# Designing a minibinder against bacterial ferredoxin

Target, bacterial ferredoxin: MSDHNMNECIDNCIKCAVVCVETVKHCLTKGGQHASPEHIGLLQTCADICTVSANAMLRGIEGHKVTCGACAEICRQCAEACERMGDDEAMRRCAEACRRCAESCAQMASM

Starting binder: MSEEMKEKVREAVRELVPDASDEEVERVAELVEEYADNPEEYKDDVDRIGDDVYIFLFRTDKGYLFFIFRYEDGELTELEVLVFKRR

The two are predicted to dock like this:
Amino acid sequence: MSDHNMNECIDNCIKCAVVCVETVKHCLTKGGQHASPEHIGLLQTCADICTVSANAMLRGIEGHKVTCGACAEICRQCAEACERMGDDEAMRRCAEACRRCAESCAQMASM
Amino acid sequence: MSEEMKEKVREAVRELVPDASDEEVERVAELVEEYADNPEEYKDDVDRIGDDVYIFLFRTDKGYLFFIFRYEDGELTELEVLVFKRR
């Protein structure tokens, strides 16, 4: 049971990291509000923390609870930022991936 | 999927699972080729994350292979694989 939850969290983190990187590319192409330094920086930070969280879990270190906690919070902020961008399919995909990751990371951090 | 791309898959499999048999390595390469050539037919396993970008996450007890498929005009033009080792 806990291995299933951890594997699901690893899946979510790896997918979210790549989605955030692709979303940066989308946002830079779109320009304007999407390409604000704050939004781009948040997406890049989200990709970074998701990668760190996935690797901490894969390495089996106790510290993964700390990185999962940070990942959950950053992913929640990233999802909210994407949701504010209106009717944009790339924003919807990114927000969905970030929320899924935030939920599973929050569970891992509290276990 | 080109033979060059299949070789990338084989190399990634051996990086993650060094003791995999030739048959196991080829089986994974064939699975990845099937998914890369038909991503819309395997939506349970292959996720679309952009207009021309699909991903497939392959899990083993040694870690993960994460495949990124990029297309131009419906044709697969890039296969990227990331290796996440369980330690």

All structures and binding effects here are computed rather than measured, and they may be mistaken.

## Round 1: Tyr64Phe + Arg86Gly

With Tyr64Phe + Arg86Gly, predicted binding deteriorates sharply versus the starting design. Binder Tyr64, on strand 3, hydrogen-bonds to target Asp11 and the Asn7 backbone, while the binder's loop residue Arg86 hydrogen-bonds to target Asn7 and touches Leu58. Losing these polar groups may be the cause, but the variant cannot be placed reliably on the target, and neither swap can be singled out. The starting design remains the running best.

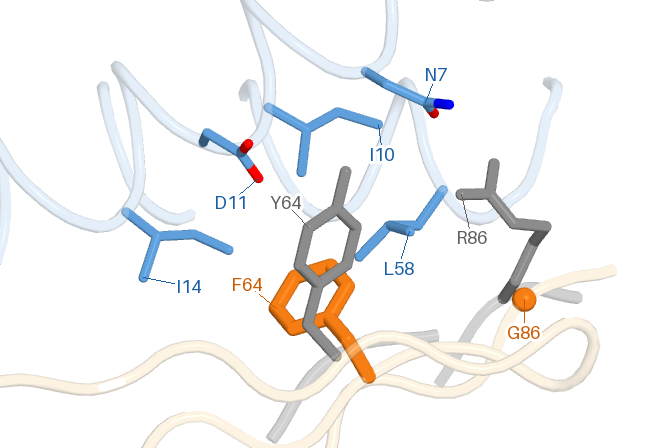
Tyr64Phe + Arg86Gly, with old side chains in gray, new ones in orange, and target residues including Asn7, Asp11 and Leu58 in blue. In every panel, a dashed line is a polar contact in that particular model; only those that persist from model to model count as bonds in the text.

## Round 2: Gly50Leu

Modelling Gly50Leu suggests much better binding. Glycine, on strand 1, only grazes target Arg93, whereas leucine rests against target Glu22, His26 and Ala90, probably covering surface that was left open. Binder Arg48 also settles against target Arg93, and binder Asp51 gains a salt bridge to it. The swap is carried forward.

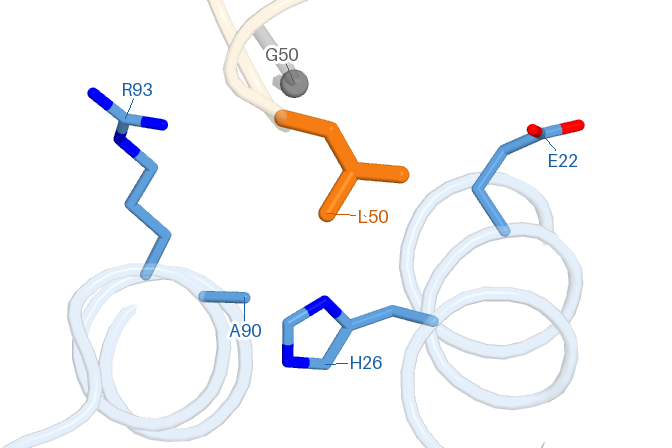
Gly50Leu beside target Glu22, His26, Ala90 and Arg93.

## Round 3: Arg48Ile + Ile68Met

Arg48Ile + Ile68Met gives a large predicted affinity loss. In the running best, Arg48 on strand 1 lies against target Arg93 despite their like charges, and Ile68 on strand 3 meets target Val18. No dependable bound arrangement emerges for the variant, so contacts cannot explain the loss. Both swaps are dropped.

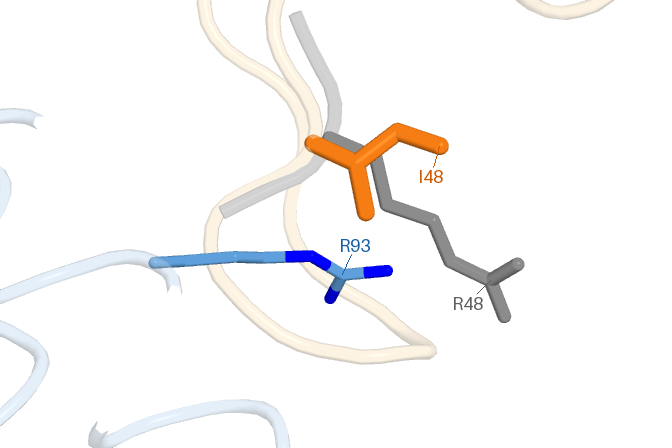
Arg48Ile beside target Arg93.

## Round 4: Arg70Glu

The Arg70Glu swap is predicted to reduce affinity. On strand 3, arginine forms a salt bridge with target Glu22, though it also sits near the positive Lys25. Glutamate puts a negative charge beside Glu22, presumably turning attraction into repulsion, and binder Asp51 loses its bridge to target Arg93. Arginine stays.

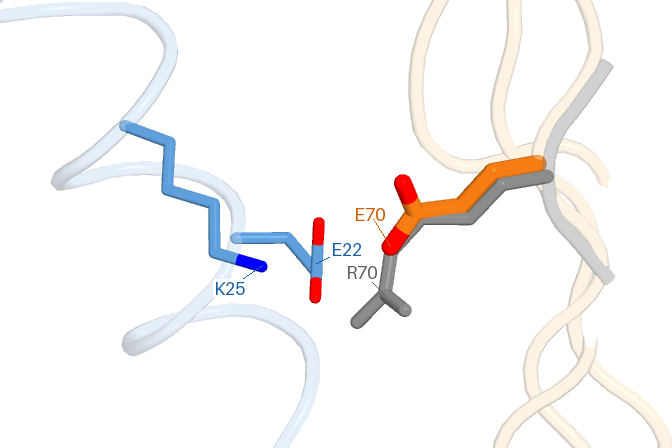
Arg70Glu with target Glu22 and Lys25.

## Round 5: Phe84Ala

The Phe84Ala variant is expected to bind far less tightly than the running best. The ring, on strand 4, covers target Ile14 and Leu58, while alanine scarcely reaches Leu58. This hydrophobic patch appears to need more than a methyl group, and the swap is discarded.

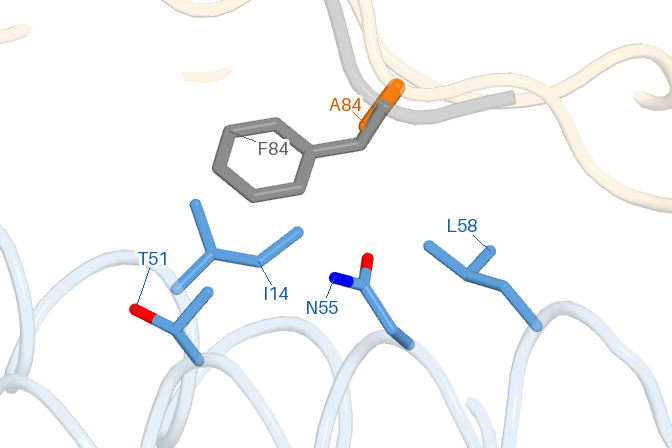
Phe84Ala with target Ile14, Thr51, Asn55 and Leu58.

## Round 6: Ile49Tyr + Asp51Tyr

With Ile49Tyr + Asp51Tyr, computed binding falls far below the running best. On strand 1, Tyr49 keeps isoleucine's contacts with target Val19 and Glu22, reaches Ala90 and Arg93, and hydrogen-bonds to Thr23. In the binder's loop, however, Tyr51 gives up the salt bridge to target Arg93 and finds no stable partner. Binder Leu50 also loses target Glu22 and His26. These losses may outweigh the new contacts, and neither swap is kept.

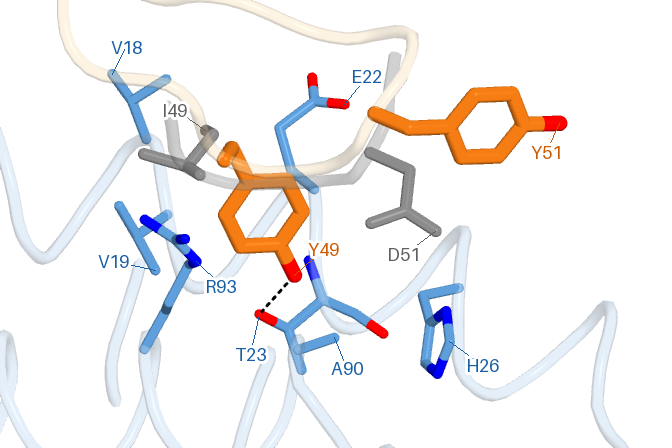
Ile49Tyr + Asp51Tyr near target Val19, Glu22, Thr23, Ala90 and Arg93.

## Round 7: Leu50Lys + Arg87Leu

Modelling Leu50Lys + Arg87Leu suggests much poorer binding. Binder Lys50 trades leucine's packing against target Glu22, His26 and Ala90 for a salt bridge to Glu22, and binder Arg48 and Asp51 lose contacts with target Arg93. At the binder's C-terminus, Leu87 preserves arginine's backbone hydrogen bond to target Leu58 and its contact with Arg59. Position 50 therefore seems the likelier cause, though it is not isolated. The running best stands.

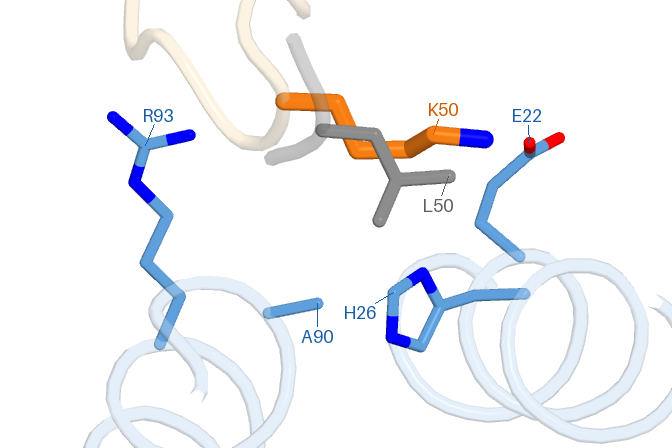
Leu50Lys with target Glu22, His26, Ala90 and Arg93.

## Round 8: Ile49Glu

Ile49Glu brings a steep drop in predicted affinity. Glutamate still touches target Val19 but loses isoleucine's contact with Glu22, and binder Arg48 no longer rests on target Arg93. A carboxylate is probably a poor match for a surface made of a valine and another acid. Isoleucine is retained.

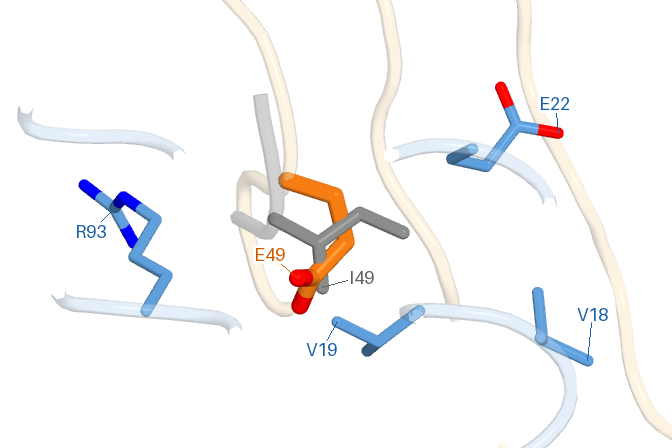
Ile49Glu near target Val18, Val19, Glu22 and Arg93.

## Round 9: Tyr64Arg

The Tyr64Arg swap greatly enhances predicted affinity. Arginine keeps tyrosine's contacts with target Ile10 and Ile14, hydrogen-bonds to Asn7, and replaces the hydrogen bond to Asp11 with a salt bridge. Its long stem and charged tip seem well suited to an acid bordered by hydrophobic residues. The gain comes even though this position lets go of target Leu58, and binder Leu50 and Asp51 lose target Ala90 and Arg93, respectively. This variant becomes the running best.

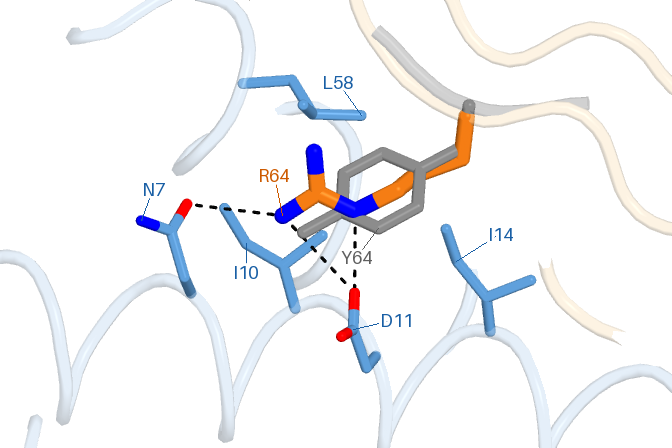
Tyr64Arg with target Asn7, Ile10, Asp11, Ile14 and Leu58.

## Round 10: Arg64Trp

The Arg64Trp variant is expected to bind much more weakly than the running best. Tryptophan spreads over target Asn7, Ile10, Ile14 and Leu58, but offers Asp11 only a hydrogen bond and no longer makes one to Asn7. Extra bulk apparently cannot replace the salt bridge, so arginine stays.

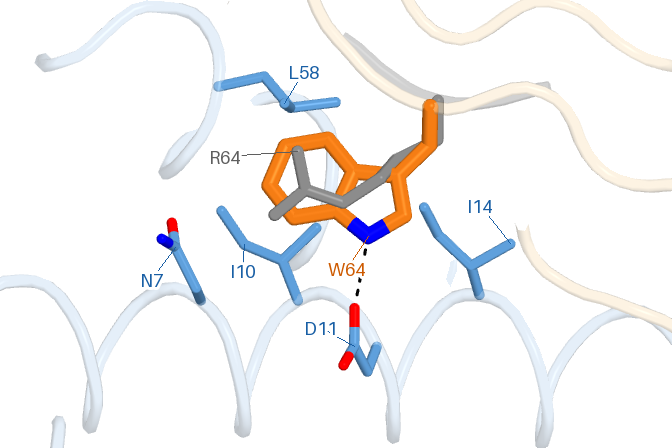
Arg64Trp among target Asn7, Ile10, Asp11, Ile14 and Leu58.

## Round 11: Arg48Ala + Arg59His

With Arg48Ala + Arg59His, predicted binding worsens greatly. Binder Arg48 lies along target Arg93 and makes a backbone hydrogen bond to it, whereas alanine hardly meets it. On binder strand 2, His59 reduces a salt bridge with target Asp11 to a hydrogen bond. Either change could be responsible, and both are set aside.

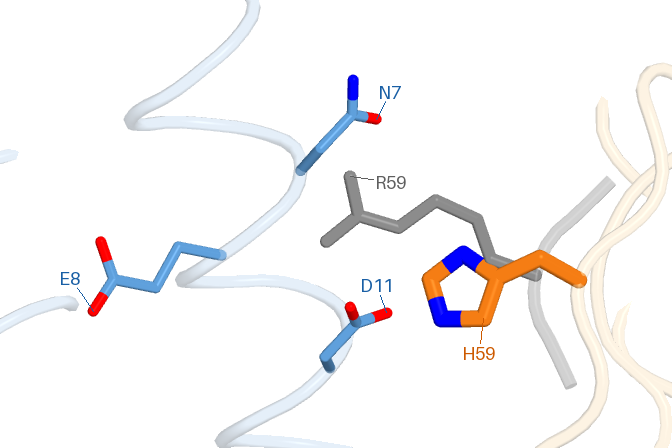
Arg59His near target Asn7, Glu8 and Asp11.

## Round 12: Leu50His + Gly63Trp

Calculations on Leu50His + Gly63Trp point to poorer binding. Binder His50 keeps leucine's contact with target His26 but loses Glu22. On strand 3, Gly63 only brushes target Leu58, and tryptophan makes no lasting contact despite its size. Packing shifts elsewhere too, leaving the cause uncertain. The running best is unchanged.

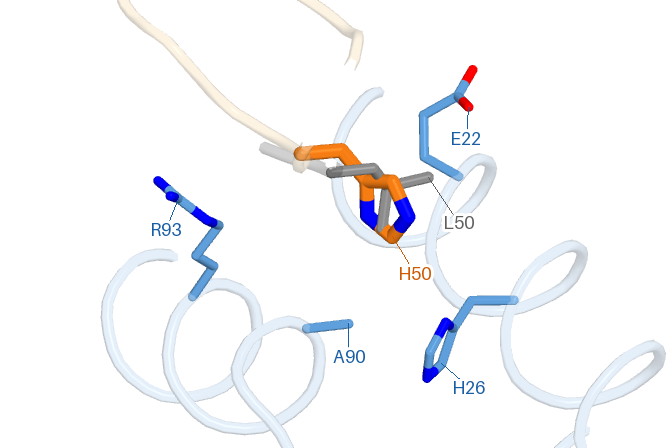
Leu50His with target Glu22, His26, Ala90 and Arg93.

## Round 13: Ile55Phe + Phe66Leu

Ile55Phe + Phe66Leu yields a predicted affinity gain. On strand 2, Phe55 keeps contact with target Lys15 and adds Val18. On strand 3, the smaller Leu66 releases target Lys15 but holds Ile14 and Val18. Binder Ile49 also reaches Val18. Moving the ring between strands may fit this stretch of target helix better, though the credit belongs to the pair. Both swaps join the running best.

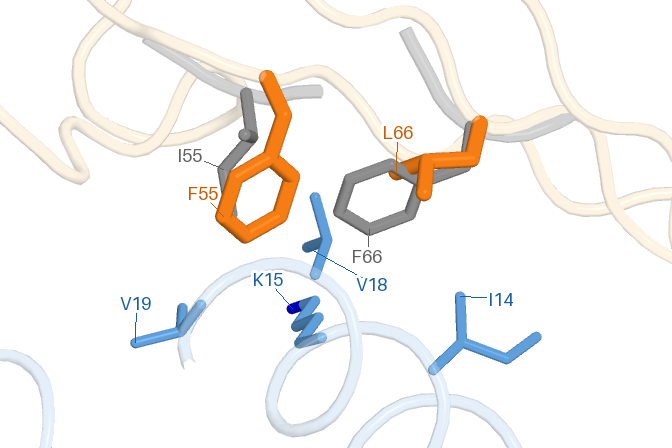
Ile55Phe + Phe66Leu with target Ile14, Lys15, Val18 and Val19.

## Round 14: Arg64Lys

The Arg64Lys swap is roughly neutral for predicted affinity. Lysine loses target Ile10 but preserves the Asn7 hydrogen bond, the Asp11 salt bridge and the Ile14 contact. This suggests that a positive charge on a long side chain matters more than arginine's particular shape. The running best keeps Arg64.

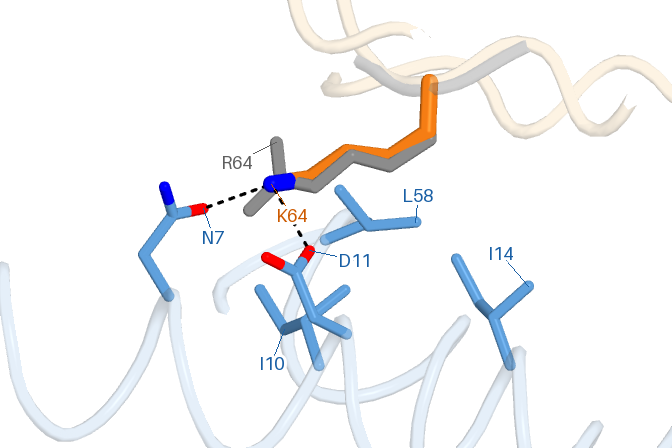
Arg64Lys beside target Asn7, Ile10, Asp11 and Ile14.

## Round 15: Phe84Leu

The Phe84Leu variant is expected to bind about as well as the running best. Phenylalanine at this stage contacts target Ile14, and leucine meets both Ile14 and Leu58. Taken with the alanine result, this implies a need for hydrophobic bulk that does not have to be aromatic. Phe84 stays.

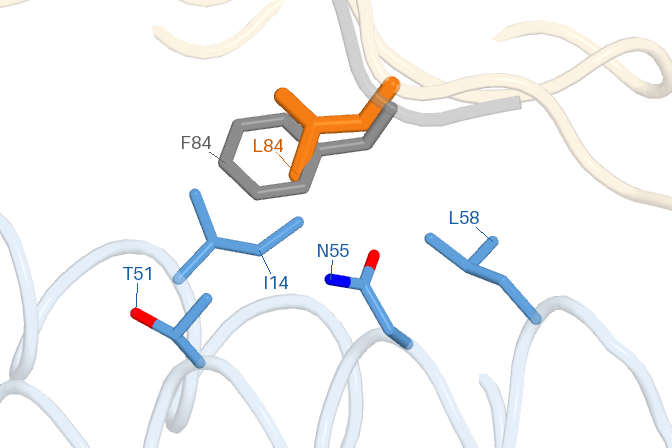
Phe84Leu near target Ile14, Thr51, Asn55 and Leu58.

## Round 16: Leu57His + Arg87Lys

With Leu57His + Arg87Lys, modelled binding deteriorates severely. Leu57, on strand 2, spans target Asp11, Ile14 and Lys15. Histidine loses Lys15, and binder Ile49 and Leu66 come away from target Val18. Binder Lys87 keeps arginine's contacts, so suspicion falls, without proof, on the polar ring amid the binder's hydrophobic face. Neither swap is adopted.

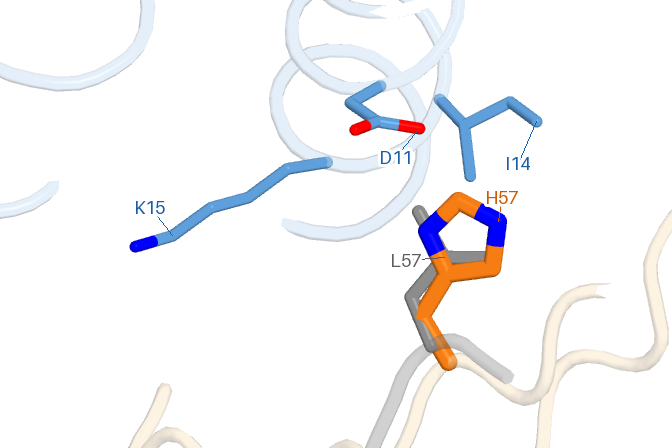
Leu57His with target Asp11, Ile14 and Lys15.

## Round 17: Arg86Trp

Modelling Arg86Trp suggests weaker binding. In the binder's terminal loop, tryptophan lies against target Leu58 and Arg59 but forfeits the hydrogen bond to Asn7. It also seems to displace binder Arg87, which loses its backbone hydrogen bond to target Leu58 and its contact with target Arg59. Arg86 is retained.

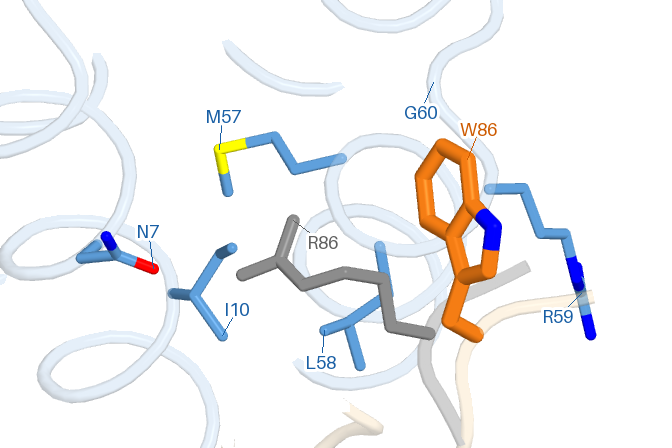
Arg86Trp near target Asn7, Leu58 and Arg59.

## The final design and what the target favors

The best design overall comes from round 13. It carries Gly50Leu + Ile55Phe + Tyr64Arg + Phe66Leu and is predicted to bind far better than the start, with a confidently modelled interface.

Final sequence: MSEEMKEKVREAVRELVPDASDEEVERVAELVEEYADNPEEYKDDVDRILDDVYFFLFRTDKGRLLFIFRYEDGELTELEVLVFKRR

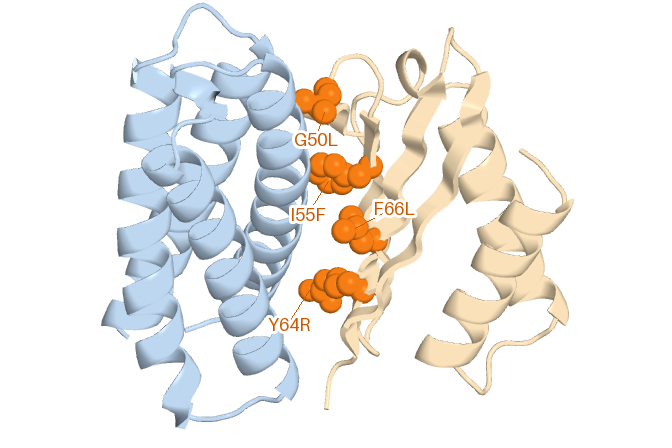
The final complex, with the target in pale blue, the binder in pale orange, and side chains that differ from the start as orange spheres.

The predictions favor a sheet that lays hydrophobic side chains along the target's helical surface at Ile14, Lys15, Val18 and Val19. Binder Ile49, Phe55, Leu57, Leu66 and Ile68 form this face, with phenylalanine or leucine at position 84. Leucine at binder position 50 extends it to target Glu22 and His26.

Around that face, they favor positive charges opposite the target's acids: arginine or lysine at binder position 64, together with binder Arg59, for target Asp11, and binder Arg70 for target Glu22. The binder's tail adds hydrogen bonds from Arg86 to target Asn7 and from the backbone of position 87 to target Leu58.

The predictions argue against glutamate at binder positions 49 and 70, a very small side chain at 84, and tryptophan at 64 or 86. Less certainly, because the evidence comes from paired swaps, they also disfavor polar residues at 50 and 57 and the replacement of binder Arg48.